# Mutating a nanobody against a Planctomycetota carrier domain

The target is a carrier domain-containing protein from Planctomycetota, possibly just one domain of it: MSNQVIDASTILSWLQNRISQELGCTVDEVDFDQPLDLLGLDSVSLLWIAGELAEWLKIEITTSMVFEDTSLPVLSQKTYALYVASNSAT

The starting nanobody, numbered straight along its chain with no antibody scheme: QVQLVESGGGLVQAGGSLRLSCAVSGRTPGSQALGWFRQAPGKEREFVATIITIFGFPLYADSVKGRFTISRDTAKNMVFLQMNSLKIEDTALYYCAVLTRPTSNLSQQEGYAVYWGQGTQVTVSS

In silico complex, binder last:
């Protein structure tokens, strides 16, 4: 049985794990509440990961969603809202 | 398979402009980047510009910032390089490429290129 219920928490967990893999560390070693630009990733890596997220959820993510004074919890909630809207459009 | 065909090269005086085009055909995976590289005679091929496909986000070599603009037309599967304020040192064979992943480490960009065009010659005269 697949546990593929997608909500903001699932998206946050996916992002935390993916970013930890990119940084070469464990999820516990990163303070994910700080702004995205302070996590130790360059902007190209962040956009690439955001592109993977967009492909998974079948949504459009903008550069402003990634770069405008945001954090992983905020990004998770924004992308979840887009995911819900895309499923309700028919 | 992917094919790339560059066009728009030619001879231009220093200070002039050219616009390069690259038509991309065949299957392109998602979350890719398209880019331009150049090789002057007797030199290593170098990165010029790339655009992250899904975002339309450009990245430029420092030597071309402010003078060159990369853009894409998603509907026509094309990428463009507008070259303004051309200098003699811009003389090179310009290649279009598909990258599996772009990098902010500009010296490493070529290592991610997987499909290449044949190149189009740009010659800048004084």
């Amino acid at each position: 049985m697949s546990n593929q219920v997608i909500d903001a928490s699932t998206i946050l967990s996916w992002l935390q794990n993916r970013i930890s893999q990119e940084l070469g560390c464990t999820v516990d070693e990163v303070d994910f509440d700080q702004p995205l630009d302070l996590l130790g990733l360059d902007s190209v890596s962040l956009l690439w990961i955001a592109g993977e997220l967009a492909e998974w959820l079948k949504i459009e993510i903008t550069t402003s969603m990634v770069f405008e004074d945001t954090s992983l919890p905020v990004l998770s909630q924004k992308t979840y809202a887009l995911y819900v809207a895309s499923n309700s459009a028919t | 398979q992917v094919q790339l065909v560059e066009s728009g090269g030619g001879l231009v005086q220093a200070g002039g402009s050219l616009r390069l085009s690259c038509a991309v055909s065949g299957r392109t995976p998602g979350s890719q980047a398209l880019g331009w590289f150049r090789q002057a005679p007797g030199k290593e091929r170098e990165f010029v510009a790339t655009i992250i496909t899904i975002f339309g986000f450009p990245l430029y070599a420092d030597s071309v910032k402010g003078r060159f603009t990369i853009s894409r037309d998603t509907a026509k599967n094309m990428v463009f390089l507008q070259m303004n304020s051309l200098k003699i040192e811009d003389t090179a064979l310009y290649y279009c490429a598909v990258l599996t992943r772009p990098t902010s480490n500009l010296s490493q960009q070529e290592g991610y290129a997987v499909y290449w065009g044949q190149g189009t010659q740009v010659t800048v005269s004084s």

Every structure and binding outcome here is a computed prediction, with no experiment behind it.

1. The first round puts arginine in place of Ser104, in the binder's CDR3 loop. With this mutation, the binder is predicted to underperform the baseline, which for now is the starting design. The serine donates a hydrogen bond to the target's Asp42, while the arginine variant cannot be placed on the target with any confidence. Arginine beside aspartate looks attractive on paper, but a favorable charge helps only if the long side chain can present it properly. Serine stays.

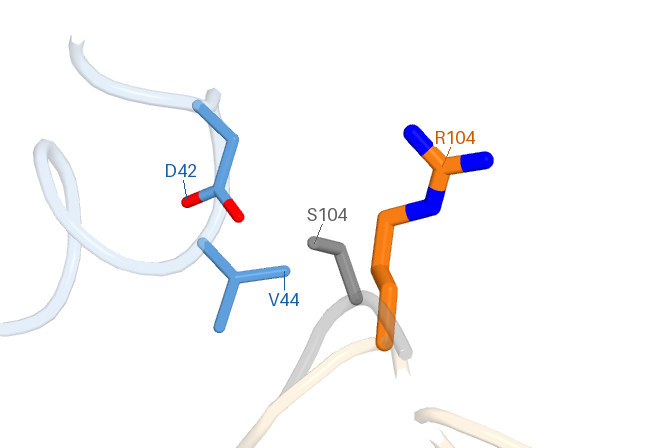
Arginine in place of Ser104 near the target's Asp42 and Val44, with the old side chain in gray, the new one in orange and target residues in blue. Only one of the repeated predictions is pictured each time, with dashes for its possible hydrogen bonds; the discussion ignores those that don't recur across predictions.

2. Next comes leucine in place of Ile52, in CDR2. The predicted binding call is a loss. Isoleucine rests against Leu47 on a target helix, and the leucine variant has no reliable docked structure. The two are equally large and similarly hydrophobic, so the likely issue is shape: isoleucine branches right next to the backbone, leucine one carbon further out. The mutation is dropped.

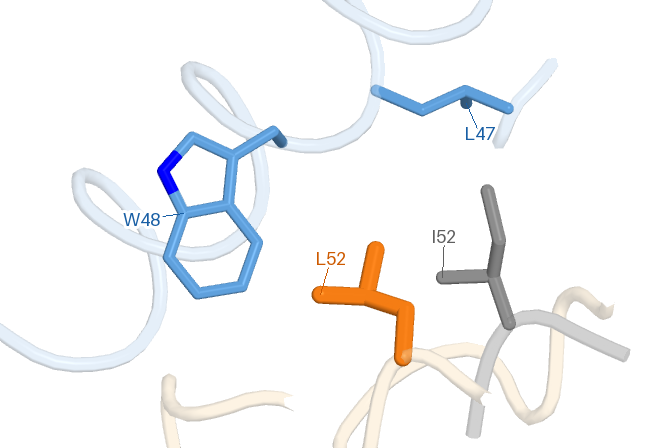
Leucine in place of Ile52, with the target's Leu47 and Trp48.

3. A variant with threonine in place of Ile52 is set against the baseline, and its modelled binding comes out weaker. Again the position of the binder is uncertain. Threonine keeps the early branch, but it is shorter and carries a hydroxyl, which probably makes it a poor partner for the hydrocarbon side chain of the target's Leu47. Isoleucine remains.

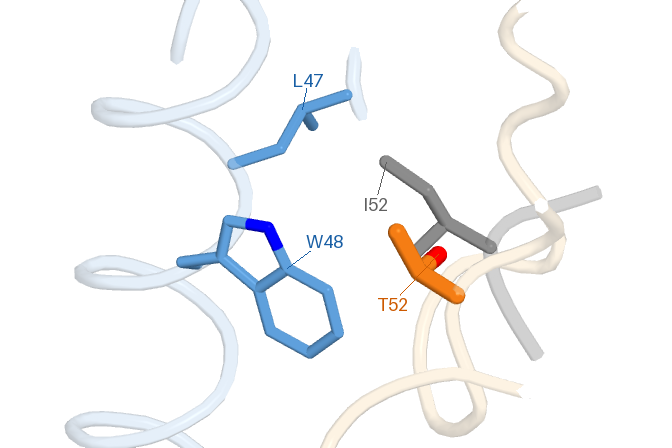
Threonine in place of Ile52, beside the target's Leu47 and Trp48.

4. This round tries isoleucine in place of Thr100, in CDR3. The prediction is that it weakens binding. The threonine only grazes the target's Trp48, and the variant yields no trustworthy complex to inspect. So slight a contact does little to explain the loss, though a bulkier hydrophobic residue might disturb the loop that carries the binder's Arg101 and Pro102. Threonine is kept.

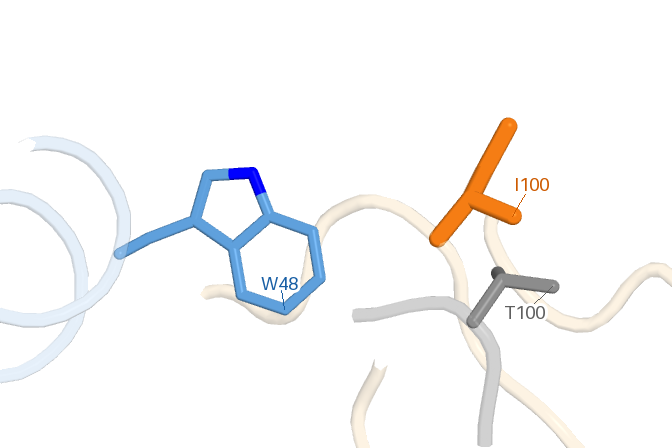
Isoleucine in place of Thr100, with the target's Trp48.

5. With histidine in place of Phe55, in CDR2, the binder is expected to fall behind the baseline. The phenyl ring covers a broad patch of the target, from Leu47, Ala50 and Gly51 across to Ile61, Thr62 and Thr63. Small residues such as alanine and glycine leave room for a flat ring to lie close to a helix. Histidine is smaller and more polar, so it plausibly suits this patch less well, and its variant finds no convincing binding position. Phe55 stays.

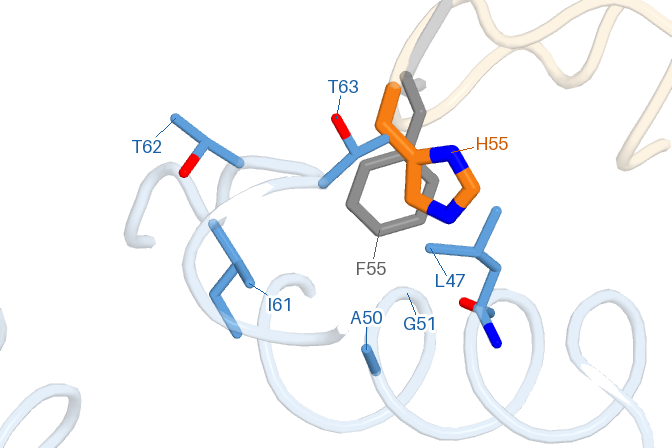
Histidine in place of Phe55, laid onto the earlier design's pose, with the target's Leu47, Ala50, Gly51, Ile61, Thr62 and Thr63.

6. Still in CDR2, the mutation is glutamine in place of Leu59. The computed call on binding is a gain. The leucine has no consistent contact with the target, whereas glutamine lies against Val44. The binder's Ile52 also picks up the target's Trp48, and its Phe57 picks up Val44. Glutamine can offer its methylene groups to a hydrophobic neighbor while leaving its amide in water, and the added contacts suggest that the loop settles more closely. This becomes the baseline.

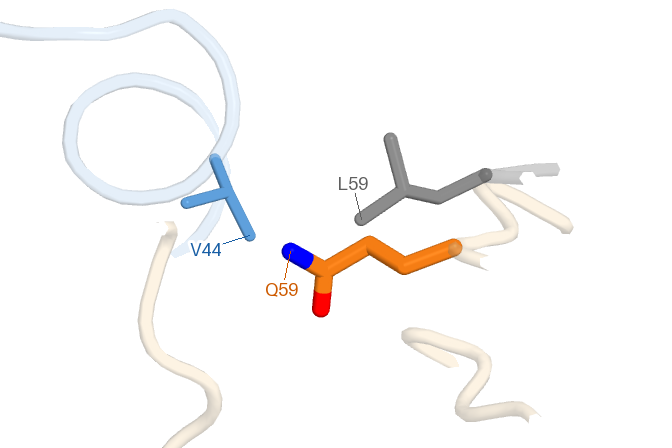
Glutamine in place of Leu59, next to the target's Val44.

7. Back in CDR3, phenylalanine in place of Pro102 is compared with the new baseline, and its predicted binding is far inferior. Proline nestles against the target's Val44 and Trp48, but with phenylalanine no dependable complex emerges. Proline's compact ring both supplies a hydrophobic surface and restrains the backbone. A large aromatic side chain gives up that restraint and may not fit the space. Proline is retained.

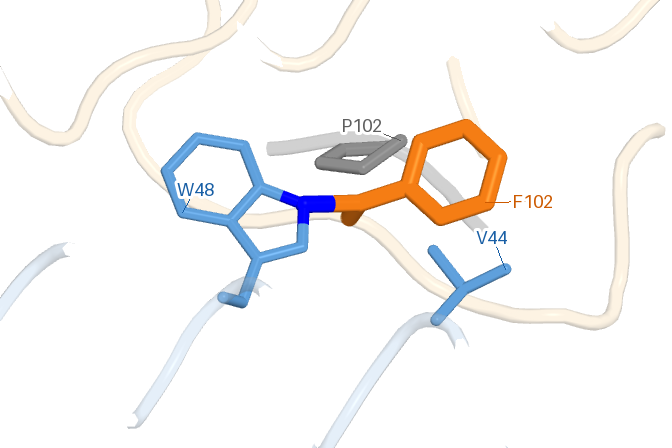
Phenylalanine in place of Pro102, with the target's Val44 and Trp48.

8. Moving to CDR1, we try tyrosine in place of Gly30. The expectation is that it strengthens binding. Glycine makes only glancing contact with the target's Glu55. Tyrosine leans on the target's Ala54 and comes with a backbone hydrogen bond to Glu55. The benefit may come from the added surface, from a steadier loop once the flexible glycine is gone, or from both. Tyr30 joins Gln59 in the baseline.

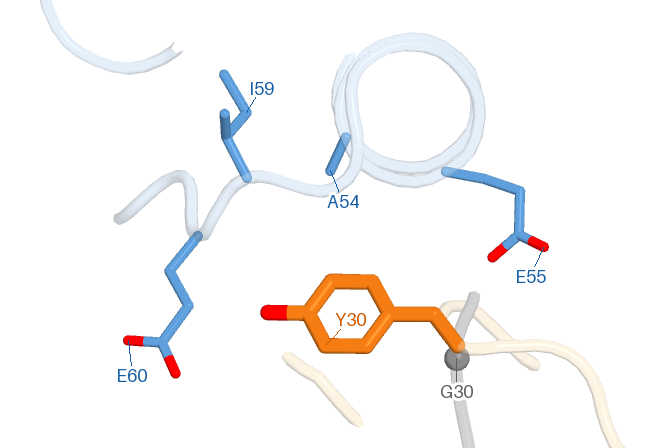
Tyrosine in place of Gly30, near the target's Ala54, Glu55, Ile59 and Glu60.

9. With threonine in place of Ser31, next door in CDR1, the binder is predicted to do worse than the baseline. Serine now sits against the target's Gly51, and threonine touches both Gly51 and Trp48. Elsewhere, the binder's Phe57 gains the target's Phe67, but Ile52 loses its hold on Leu47. The extra methyl group may nudge the binder into a less favorable seat, trading away a contact that matters more than the new ones. The mutation is not kept.

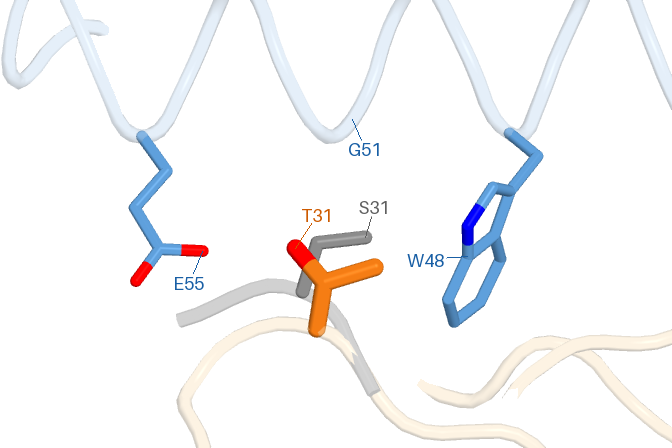
Threonine in place of Ser31, with the target's Trp48, Gly51 and Glu55.

10. The same position now gets asparagine in place of Ser31. Here the modelled verdict on binding is a gain. Where serine meets only the target's Gly51, asparagine lies along Trp48, Gly51 and Glu55 and forms a hydrogen bond to the backbone of Trp48. Its polar group sits further out than that of serine or threonine, without threonine's early branch, which likely lets it reach the helix without shifting its neighbors. Asn31 enters the baseline alongside Tyr30 and Gln59.

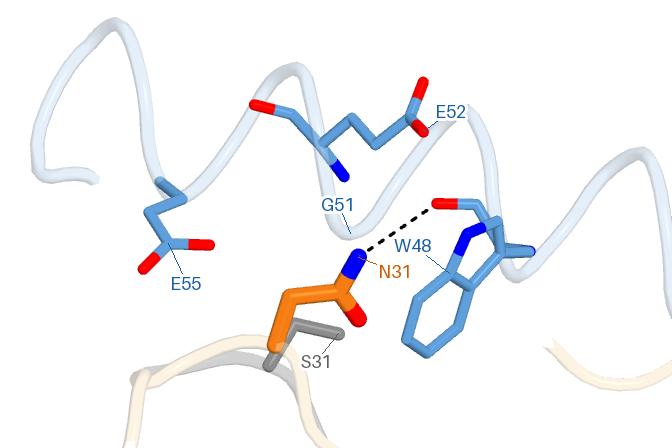
Asparagine in place of Ser31, with the target's Trp48, Gly51, Glu52 and Glu55.

11. Leucine in place of Ile52 returns, this time on the updated baseline, and its computed binding is far poorer. Isoleucine contacts the target's Leu47 and Trp48. Leucine keeps both and adds Val44, so the contacts alone do not explain the drop. As in round 2, the branching pattern may be wrong for the space, and touching more residues is no guarantee of a better fit. Ile52 stays.

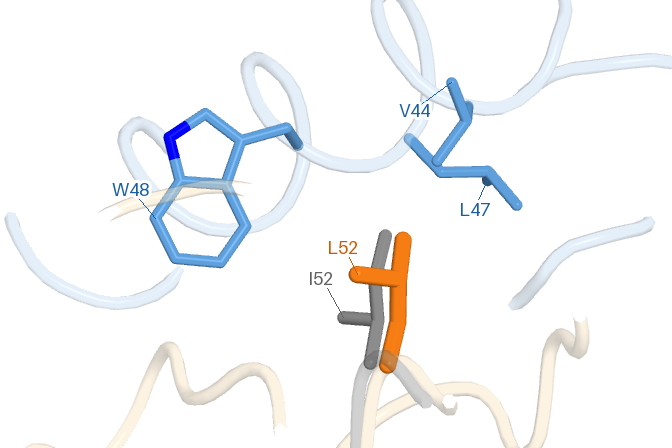
Leucine in place of Ile52, among the target's Val44, Leu47 and Trp48.

12. This round puts tyrosine in place of Phe57, in CDR2. The prediction is that binding is essentially unchanged. Phenylalanine lies over the target's Ser43, Val44 and Leu47. Tyrosine keeps the latter two and loses Ser43, while the binder's Asn31 gains a backbone hydrogen bond to the target's Glu55. The shared aromatic ring seems to do the work, with little net effect from the hydroxyl. The baseline keeps phenylalanine.

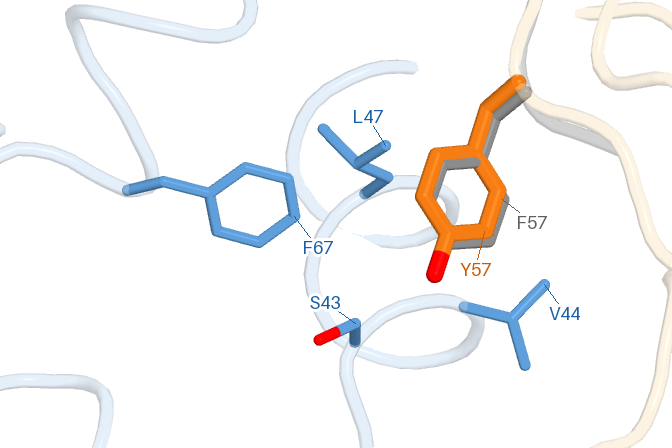
Tyrosine in place of Phe57, with the target's Ser43, Val44, Leu47 and Phe67.

13. With glutamate in place of Ser104, the binder is expected to track the baseline closely. Serine touches the target's Asp42 and hydrogen-bonds to it. Glutamate still touches Asp42, but loses the bond and brings two negative charges together, perhaps tolerably because water screens them. Since arginine fares worse on the starting design, simple charge pairing does not explain this position, and the hydrogen bond looks dispensable. Serine is left alone.

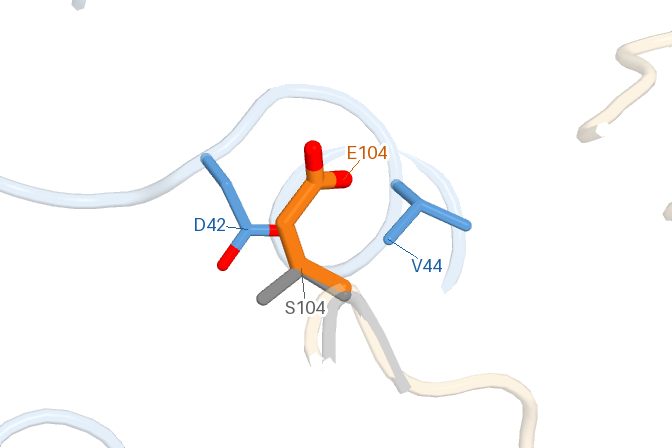
Glutamate in place of Ser104, near the target's Asp42 and Val44.

14. Next is glycine in place of Pro102. The predicted call is a large loss of binding. Proline's snug contact with the target's Val44 and Trp48 fades to a faint brush. The binder's Ser104 picks up Val44, but its Ile52 comes away from Leu47. With both a larger and a smaller replacement faring badly, the site appears to need proline's particular size, its rigidity, or both. Proline stays.

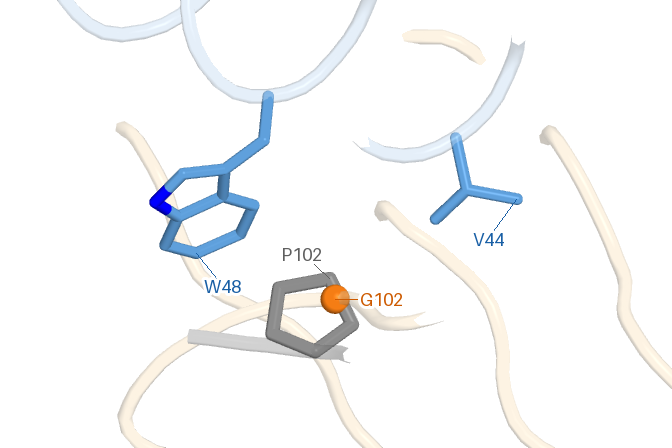
Glycine in place of Pro102, with the target's Val44 and Trp48.

15. A variant with valine in place of Ile52 goes up against the baseline, and its modelled binding is inferior. Valine still meets the target's Trp48 but no longer reaches Leu47. It has isoleucine's branching with one carbon fewer, which suggests that the right branch point is not enough without the length. Together with the leucine and threonine results, this points to a tight shape requirement. Isoleucine is kept.

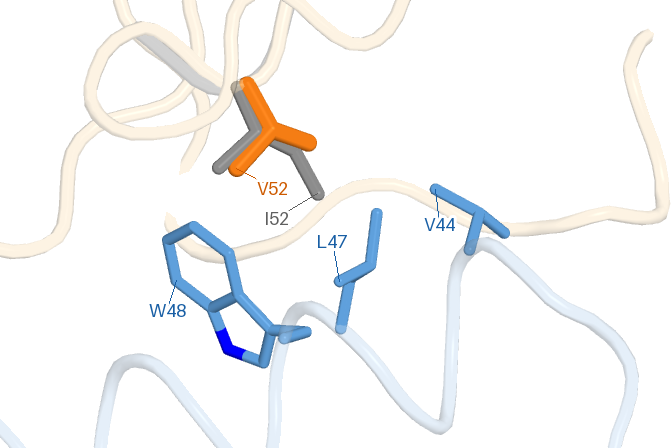
Valine in place of Ile52, with the target's Val44, Leu47 and Trp48.

16. We now try glycine in place of Thr100. The computed result is that binding stays about the same. Both residues only skim the target's Trp48, and the binder's Ile52 adds a contact with Val44. Removing the side chain at no clear cost suggests that threonine contributes little directly to the interface. The baseline does not change.

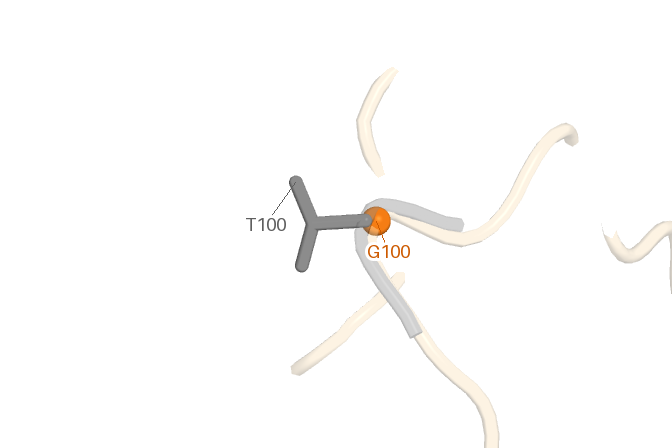
Glycine in place of Thr100, with no target residue close enough to be drawn.

17. With asparagine in place of Thr100, the binder is predicted to keep pace with the baseline. Contact with the target's Trp48 remains marginal. The binder's Asn31 gains a backbone hydrogen bond to the target's Glu55, and its Phe55 gains contact with Ile61, without a net benefit. This position seems to accept small or polar residues, in contrast to the isoleucine tried on the starting design. Threonine remains.

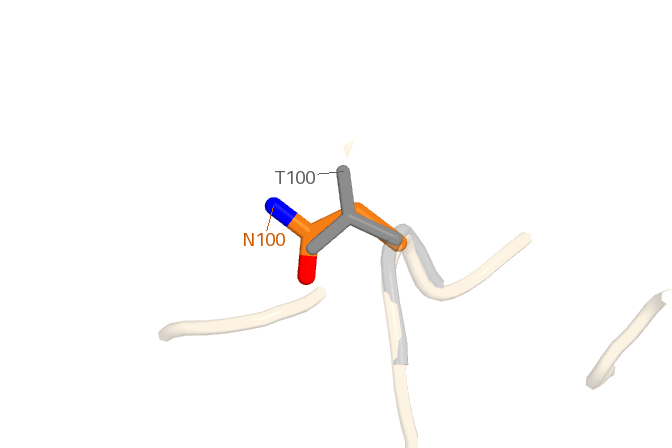
Asparagine in place of Thr100, again with no target residue near enough to draw.

18. This round puts arginine in place of Ile52. The expected effect on binding is a large loss. Isoleucine fits against the target's Leu47 and Trp48, while the arginine variant has no credible placement. A long, charged side chain in this hydrophobic spot would probably crowd its neighbors and give up water without finding an acidic partner. The mutation is discarded.

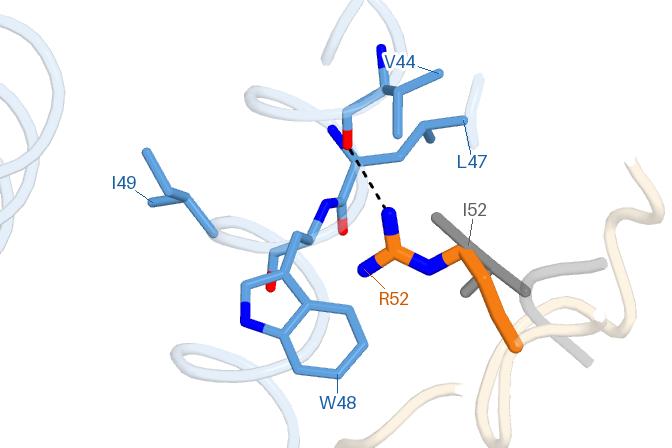
Arginine in place of Ile52, with the target's Val44, Leu47, Trp48 and Ile49.

The best design overall is the one from round 10, with tyrosine in place of Gly30, asparagine in place of Ser31 and glutamine in place of Leu59. It is predicted to bind far better than the starting nanobody, and its interface is modelled with confidence.

Its sequence is: QVQLVESGGGLVQAGGSLRLSCAVSGRTPYNQALGWFRQAPGKEREFVATIITIFGFPQYADSVKGRFTISRDTAKNMVFLQMNSLKIEDTALYYCAVLTRPTSNLSQQEGYAVYWGQGTQVTVSS

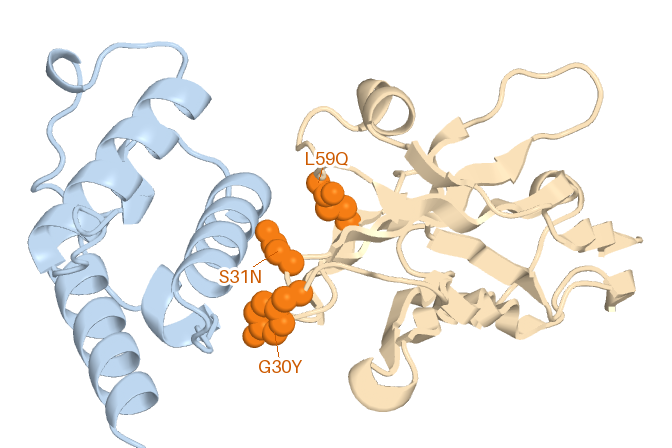
The final complex, with the target in pale blue, the binder in pale orange and the side chains that differ from the start as orange spheres.

So what does this target want? The predictions favor close hydrophobic cover for its helical Val44, Leu47 and Trp48. On the binder, that means isoleucine at 52, proline at 102 and an aromatic ring at 57, where phenylalanine and tyrosine do about equally well. Phenylalanine at 55 extends the cover over the target's Ala50, Gly51, Thr62 and Thr63, and Ala33 also meets Trp48.

Around this core, the predictions favor side chains that combine surface contact with polar character. The binder's Asn31 bonds to the backbone of the target's Trp48, Tyr30 lies against Glu55 with a backbone hydrogen bond, and Gln59 reaches Val44. The binder's Arg101 forms a salt bridge with the target's Glu22, bonds to Ser45 and lies on Trp48, despite the like charge of nearby Arg18. It is never mutated, so its importance is untested.

Positions 100 and 104 are more forgiving, accepting glycine or asparagine and glutamate respectively, though without predicted gain. The predictions argue against isoleucine at 100, arginine at 104, histidine at 55 and threonine at 31. Above all, they favor leaving Ile52 and Pro102 alone, since every replacement tried there, however conservative, is expected to weaken binding.